Designing a minibinder against a Desulfovibrio PTS EIIB domain

The target was a PTS EIIB type-4 domain-containing protein from Desulfovibrio, possibly just one domain of the full protein. Its site was a mostly helical surface with exposed hydrophobic side chains and charged residues around them.

Target sequence: MWFRVDNRLVHGQVIEAWLPYTGAKHLVVANDELATDLLRRQIVELAIPQRVITHFIPVRELAATLDACGDDSFVLFANCQDARRACDEGIEMPVLNMGNLHYGPDKLQLLPHVALSAQDREDLRIIQQHLVQLDFRCVPTENVRGSYDQLF

Starting binder, 93 residues: MEERVRRVFERFLEDAEEIPTPEDARAVRRMARFLRRALRLLDRMKSAKDYAELLESFLDMFDRSKSPEIQRLKEEYGKELEELVREARERER

Predicted complex (target, then binder):
Amino acid sequence: MWFRVDNRLVHGQVIEAWLPYTGAKHLVVANDELATDLLRRQIVELAIPQRVITHFIPVRELAATLDACGDDSFVLFANCQDARRACDEGIEMPVLNMGNLHYGPDKLQLLPHVALSAQDREDLRIIQQHLVQLDFRCVPTENVRGSYDQLF
Amino acid sequence: MEERVRRVFERFLEDAEEIPTPEDARAVRRMARFLRRALRLLDRMKSAKDYAELLESFLDMFDRSKSPEIQRLKEEYGKELEELVREARERER
């Protein structure tokens, strides 16, 4: 079972790298706004391989969805706040992959693909209190040097 | 914005379908399938955010292909597609 934060949710890095690497059969997009946006869900699905069963759900339904889908699930959050909500609601995440978190004027640029607001850093600190390890690979084959477990 | 996106997608699709023996036929077929499905959604798309998401999803497909045919299509259409993405994101604001 895999967990990733990515402001773009579903895009090429997920489809062409992470999904093949993990072999996940279920893609679970946990996002309150997307769960109710039927047209946007159809747009997002255009690029997803037919072998992958996709679920668009609000964050609060994640526990029940994972109980039904099992360990072959790849979970996407749009931001650190939603991942923190899942942790606070009892979702166990051994590892959280830090995907694309876009540049902003008041954000700390940690890596080329990871920029963190003050709120993001607070959310990640709380996430780490749930014993979640942070993985900063943009794609599975990337080696990310250094330790980021004391950033928060 | 619908008519400009429709014209670019239709031109791209026509050129992609004329490639007689692509080295990576799977990648070309995936792009063609994406475009055929996208064209059926265009008249339902109402916001700049919808267009930006659609266009960015399509551009991502270029980054994963090593096919010379797909890279040639990227050289031909990429600038126009990137301009449409920028326009859509500006209107989203």
């Amino acid at each position: 079972m895999w967990f990733r934060v990515d402001n773009r949710l579903v895009h090429g890095q997920v489809i062409e790298a992470w999904l093949p690497y993990t072999g996940a059969k279920h893609l679970v997009v946990a996002n309150d706004e997307l769960a109710t946006d039927l047209l946007r869900r159809q747009i997002v699905e255009l690029a997803i391989p037919q072998r992958v069963i996709t679920h668009f759900i609000p964050v609060r339904e994640l526990a029940a969805t994972l109980d039904a889908c099992g360990d072959d699930s790849f979970v996407l959050f749009a931001n650190c706040q939603d991942a923190r909500r899942a942790c606070d609601e009892g979702i166990e995440m051994p590892v959280l992959n830090m995907g694309n978190l876009h540049y902003g004027p008041d954000k700390l640029q940690l890596l080329p693909h990871v920029a963190l607001s003050a709120q993001d850093r607070e959310d990640l600190r709380i996430i780490q209190q749930h014993l979640v390890q942070l993985d900063f690979r943009c794609v599975p084959t990337e080696n990310v040097r250094g330790s980021y477990d004391q950033l928060f | 914005m619908e008519e400009r996106v429709r014209r670019v997608f239709e031109r791209f699709l026509e050129d992609a379908e004329e490639i007689p023996t692509p080295e990576d036929a799977r990648a070309v077929r995936r792009m063609a399938r994406f475009l055929r499905r996208a064209l059926r959604l265009l008249d339902r798309m109402k916001s700049a955010k919808d267009y930006a998401e659609l266009l960015e999803s399509f551009l991502d497909m270029f980054d994963r292909s090593k096919s010379p045919e797909i890279q040639r299509l990227k050289e031909e259409y990429g600038k126009e597609l990137e301009e449409l993405v920028r326009e859509a994101r500006e209107r989203e604001r």

All structures were computed, and every statement about binding came from a prediction of the interface, not a measurement.

At the start, the binder's second and third helices lay against the target's Leu39, Ile43, Leu46 and Ala47, and formed salt bridges with the target's Arg8, Glu16 and Arg40. Each trial made replacements in the template, meaning the best binder so far, and was compared with it.

1. Leu41 to Phe ranked lower. The ring kept leucine's contacts with target Gln42, Ile43 and Leu46 and also reached Leu39. Elsewhere, binder Arg30 lost its salt bridge to target Glu16, binder Arg44 its hydrogen bond to target Gln42, and binder Glu53 its packing on target Ile43. The extra bulk may have unsettled the surrounding fit.

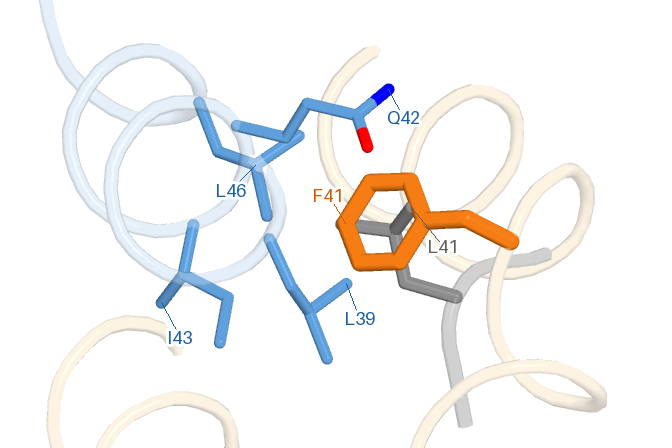
Binder Leu41 to Phe, with the old side chain gray, the new one orange, and target Leu39, Gln42, Ile43 and Leu46 blue. The close-ups each come from a single predicted structure, whose polar contacts are dashed; some don't hold up in repeat predictions, and the text doesn't count them.

2. Phe34 to Thr, Ala38 to Gly, Glu53 to Leu and Arg64 to Gln were together disfavored by the calculation. Thr34 hydrogen-bonded to the backbone of target Leu46 but gave up the ring's contact with target Ala47. Leu53 could not keep the salt bridge to target Arg40, while Gln64 lay against target Gly12 and Glu16. Gly38, like the alanine, only grazed the target, though glycine can loosen a helix. No single cause could be separated out.

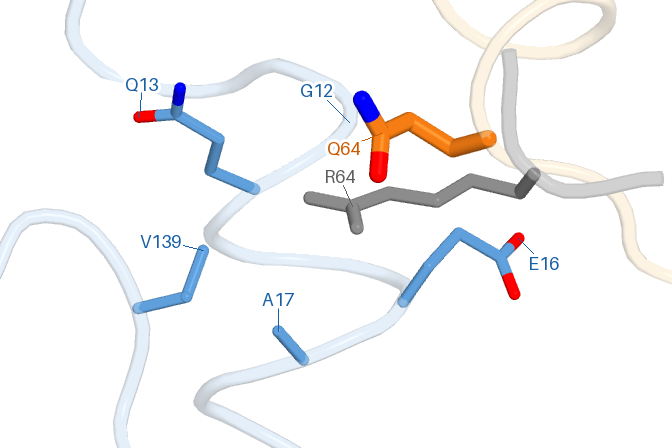
Binder Arg64 to Gln, near target Gly12, Gln13 and Glu16.

3. Asp50 to Tyr ranked higher and became the template. The aspartate had touched only target Ile43. The tyrosine spread across target Asp37, Leu39, Arg40 and Ile43 and hydrogen-bonded to Asp37. Binder Lys49, previously close to the like-charged target Arg40, now formed a salt bridge with target Asp37. Tyrosine probably suited this mixed patch because its ring could cover nonpolar atoms while its hydroxyl served a polar partner.

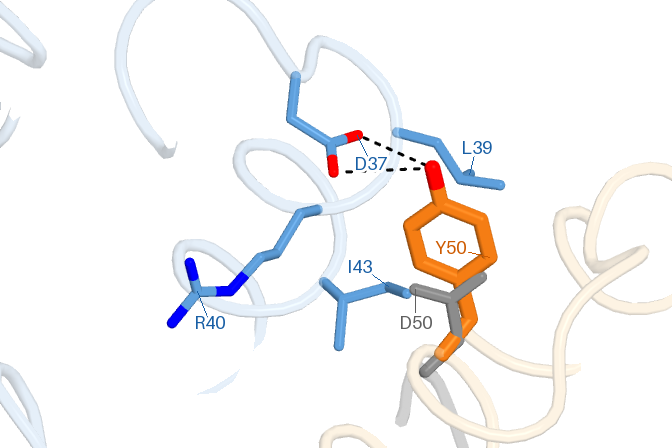
Binder Asp50 to Tyr, with target Asp37, Leu39, Arg40 and Ile43.

4. Arg30 to Trp, Phe34 to Trp, Arg44 to Phe and Glu53 to Asp made a design far less likely to bind, by the model. Trp30 traded the salt bridge with target Glu16 for contact with target Ala47, and Trp34 touched the same residues as the phenylalanine. Phe44 lost the hydrogen bond to target Gln42 and only brushed Leu39. The shorter Asp53 still paired with target Arg40 but no longer packed against it or Ile43. The losses may have added up.

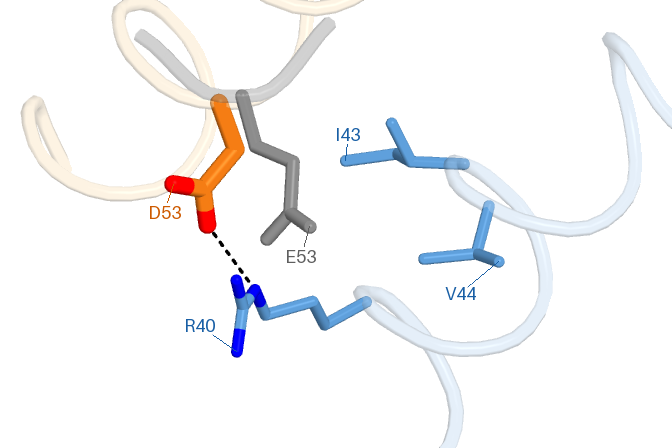
Binder Glu53 to Asp, beside target Arg40, Ile43 and Val44.

5. Arg30 to Lys ranked about level with the template, which was kept. Lysine, also long and positively charged, preserved the salt bridge to target Glu16.

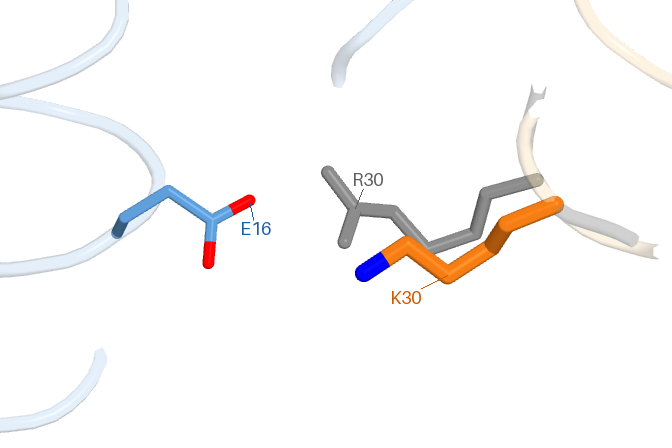
Binder Arg30 to Lys, with target Glu16.

6. Arg33 to Leu, Phe34 to Tyr, Leu41 to Phe and Tyr50 to Trp ranked far lower. The model could not place this binder reliably, so its contacts offered no explanation. The set included the Phe41 disfavored in trial 1 and removed the tyrosine gained in trial 3, but the share of each was unknown.

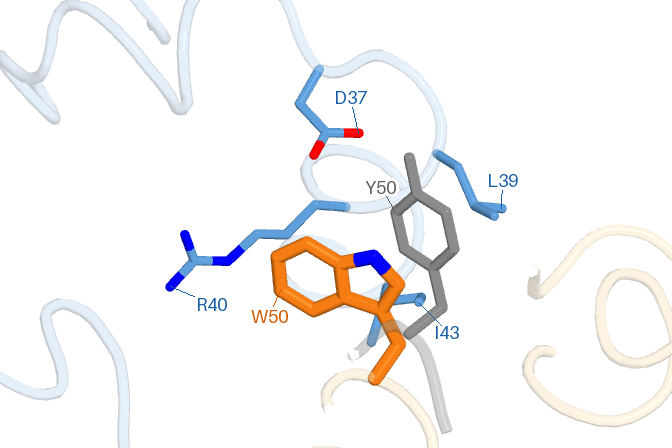
Binder Tyr50 to Trp, with target Asp37, Leu39, Arg40 and Ile43.

7. The calculation strongly disfavored Leu41 to Val. Leucine had rested against target Leu39, Gln42 and Leu46, whereas valine made no consistent contact. Binder Arg44 also came away from target Leu39, and a new hydrogen bond from binder Arg37 to the backbone of target Leu46 did not compensate. Together with trial 1, this suggested a need for leucine's size and shape, valine being too short and phenylalanine too bulky.

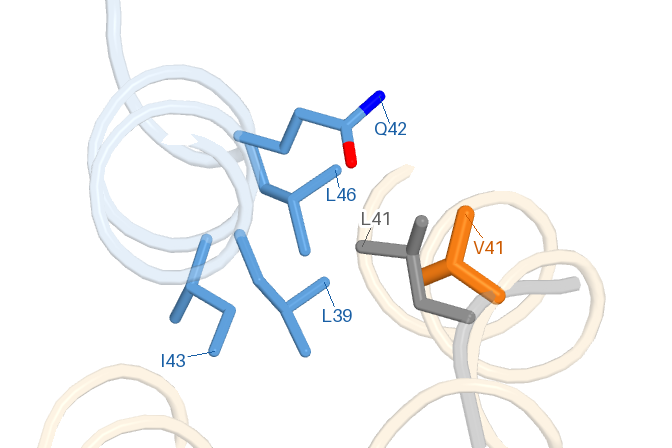
Binder Leu41 to Val, facing target Leu39, Gln42, Ile43 and Leu46.

8. Asp60 to Glu left the ranking essentially unchanged and was not kept. The longer acid retained the hydrogen bond to the backbone of target Gly12 and added a salt bridge to target Arg8. However, binder Arg64 lost its hydrogen bond and packing with target Gly12, so gain and loss may have cancelled.

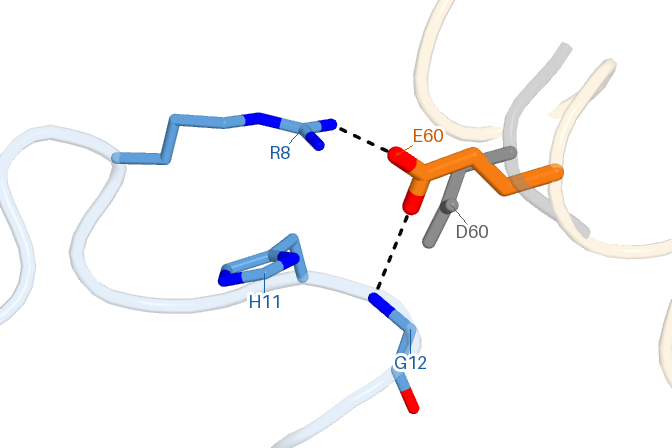
Binder Asp60 to Glu, with target Arg8, His11 and Gly12.

9. With Arg30 to Tyr, Met45 to Ser, Tyr50 to Val and Asp60 to Glu, binding was less likely, by the model. The binder shifted, and Tyr30 lay against target His11, Gly12, Ile15 and Ala47, while binder Arg29 and Arg33 took over the pairing with target Glu16. Ser45 lost methionine's contact with target Ile43, Val50 touched only target Leu39, and Glu60 just grazed target Arg8. The new contacts apparently did not repay the packing lost around target Ile43.

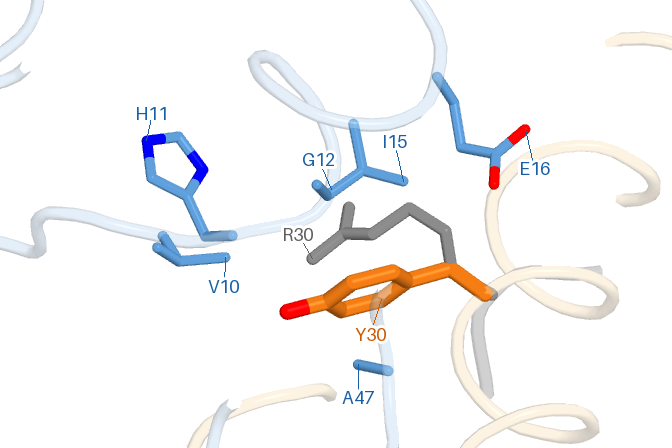
Binder Arg30 to Tyr near target His11, Gly12, Ile15, Glu16 and Ala47, with the old binder laid onto the new pose.

10. Leu41 to Val, Glu56 to Tyr, Asp60 to Glu and Arg64 to Asn were strongly disfavored as a set. No dependable binding arrangement emerged from which to read contacts. Val41 was a plausible cause, having ranked far lower alone, although the other replacements could have contributed.

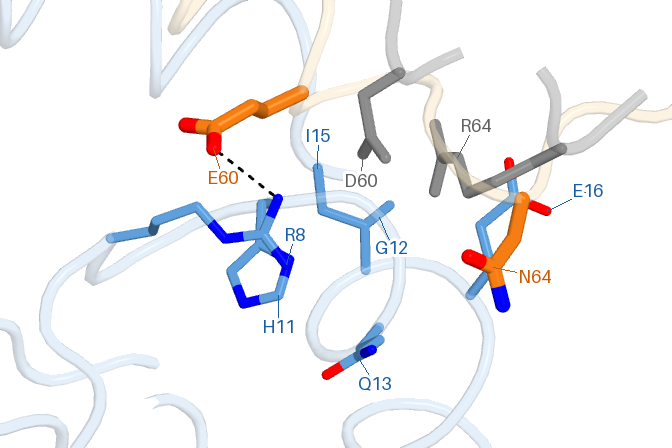
Binder Arg64 to Asn and Asp60 to Glu, near target Arg8, Gly12 and Glu16.

11. Arg30 to Leu was about as likely to bind as the template, by the model, and was set aside. Leucine lost the salt bridge to target Glu16 and found no lasting contact in its place. That ion pair therefore seemed to contribute little, as is common when water competes for surface charges.

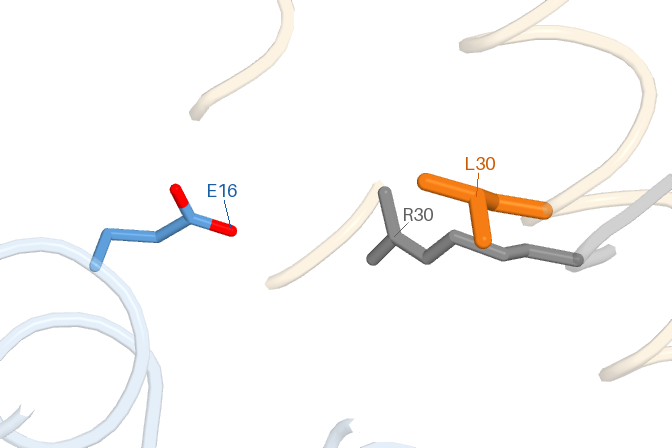
Binder Arg30 to Leu, with target Glu16.

12. Arg33 to Ser, Phe34 to Val, Asp60 to Ile and Arg64 to Lys ranked far below the template. Ser33 lost contact with target Gln50, and Val34 scarcely reached target Leu46. Ile60 packed against target His11, Gly12, Ile15 and Ala47, but neither it nor Lys64 kept a hydrogen bond to the Gly12 backbone. The salt bridges of binder Arg30 and Lys49 disappeared, and like charges approached, binder Asp63 to target Glu16 and binder Arg89 to target Arg8. The added hydrophobic contact seemed too little to offset these changes.

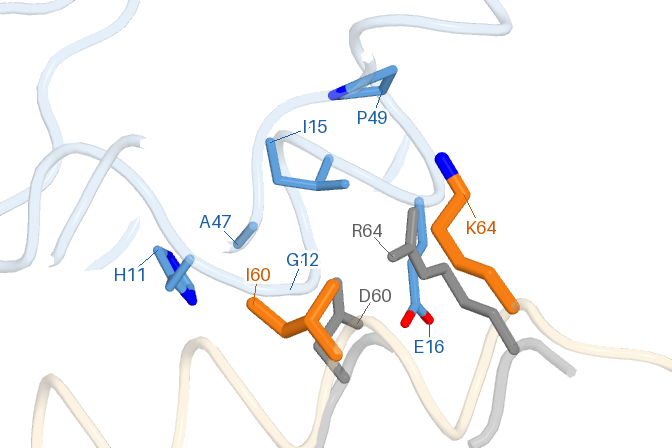
Binder Asp60 to Ile and Arg64 to Lys near target His11, Gly12, Ile15 and Glu16, with the old binder laid onto the new pose.

13. Arg26 to Tyr, Glu56 to Thr, Leu59 to Tyr and Asp60 to Glu were favored by the calculation, and all four entered the template. Glu60 formed a salt bridge with target Arg8 and both packed and hydrogen-bonded at target Gly12. Binder Arg30 gained a hydrogen bond to the backbone of target Ala47. Tyr26 only brushed target Pro49, Thr56 remained marginal to target Arg8, and Tyr59 made no persistent contact. Glu60 alone had changed little in trial 8, so the gain appeared to need at least one of the others, and the contacts did not show which.

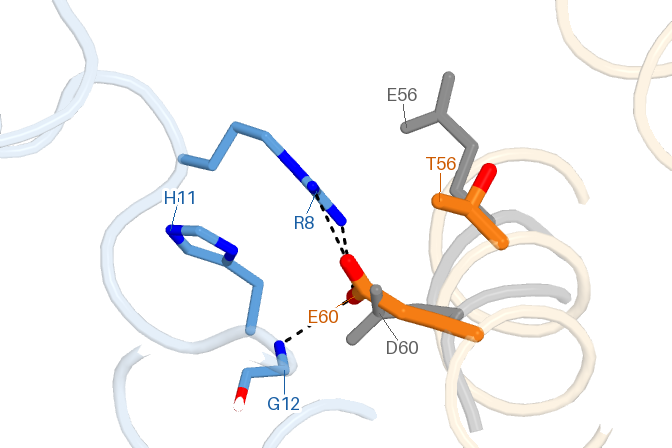
Binder Asp60 to Glu and Glu56 to Thr, with target Arg8, His11 and Gly12.

14. Arg30 to Ala, Arg37 to Glu, Leu41 to Met and Arg44 to Val left the binder much less likely to bind, by the model. It docked differently, with Ala30 off the target and Glu37 paired with target Arg40, no longer lying on Leu46. Met41 moved to target Ile43 and Val44, and binder Val44 sat by target Arg8, His11 and Gly12. Changing so much of the second helix's contact face, including a charge reversal, probably undid the original fit.

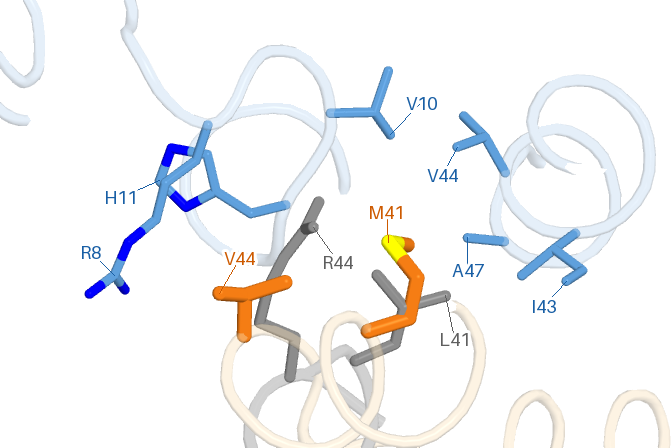
Binder Leu41 to Met and Arg44 to Val near target Arg8, His11, Ile43 and Val44, with the old binder laid onto the new pose.

15. Glu53 to Leu was neither favored nor disfavored, and the template stood. Leucine lost the salt bridge to target Arg40 but still packed against Arg40 and Ile43. This suggested that the side chain's packing mattered more here than its charge.

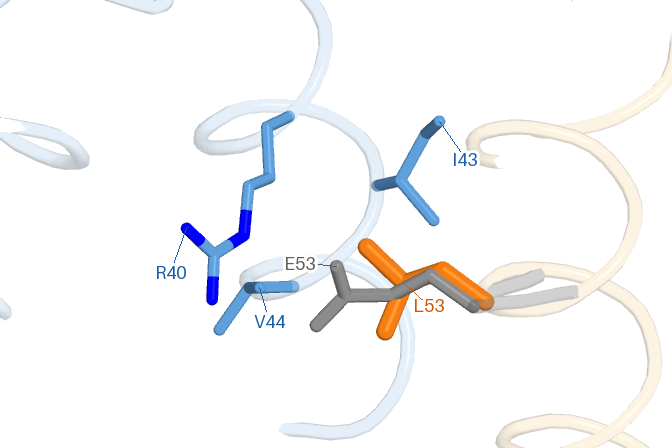
Binder Glu53 to Leu, beside target Arg40, Ile43 and Val44.

16. Arg33 to Phe, Ala38 to Lys, Arg44 to Phe and Ser57 to Thr ranked far lower. The placement was too uncertain to assign contacts. In the template, Ala38 and Ser57 lay just within reach of target Leu46 and Ala47, respectively, so larger residues might have crowded the interface. Phe44 also lacked the groups with which arginine had hydrogen-bonded to target Gln42.

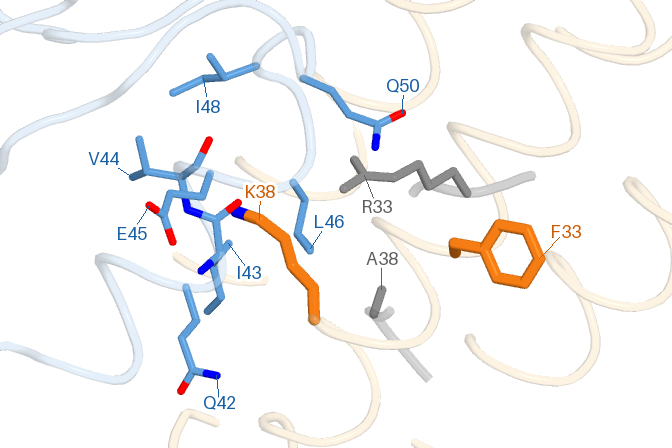
Binder Arg33 to Phe and Ala38 to Lys near target Leu46 and Gln50, with the variant laid onto the earlier design's pose.

The best design came from trial 13. It ranked far higher than the start and had a confidently predicted interface. It carried Asp50 to Tyr, Arg26 to Tyr, Glu56 to Thr, Leu59 to Tyr and Asp60 to Glu.

Final binder: MEERVRRVFERFLEDAEEIPTPEDAYAVRRMARFLRRALRLLDRMKSAKYYAELLTSFYEMFDRSKSPEIQRLKEEYGKELEELVREARERER

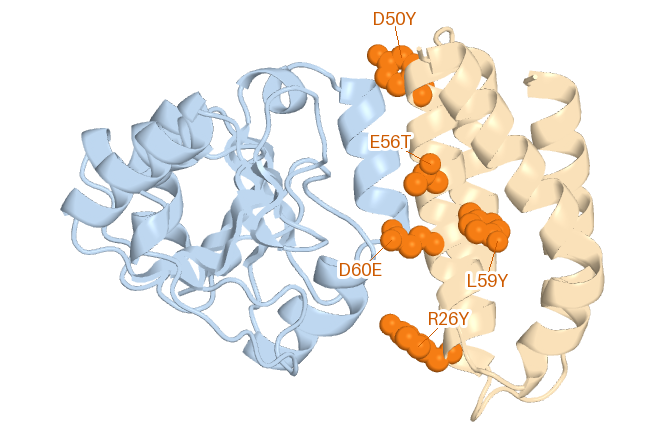
The whole final complex, with the target pale blue, the binder pale orange, and side chains that differ from the start as orange spheres.

For this target, the predictions favored close coverage of the stretch from Asp37 to Ala47. The clearest binder preferences were tyrosine at 50, supplying a ring and a hydrogen bond, and leucine at 41, against target Leu39 and Gln42. Binder Phe34 covered target Leu46 and Ala47, Met45 and Leu54 met target Ile43, and Arg44 hydrogen-bonded to target Gln42, though none was tested alone. Charge mattered less: binder position 30 accepted Arg, Lys or Leu, position 53 accepted Glu or Leu, and either acid at 60 could bond to the backbone of target Gly12. The predictions argued against a bulkier or shorter side chain at binder position 41 and, less directly, against shrinking Phe34, removing Tyr50 or changing much of the second helix's face at once.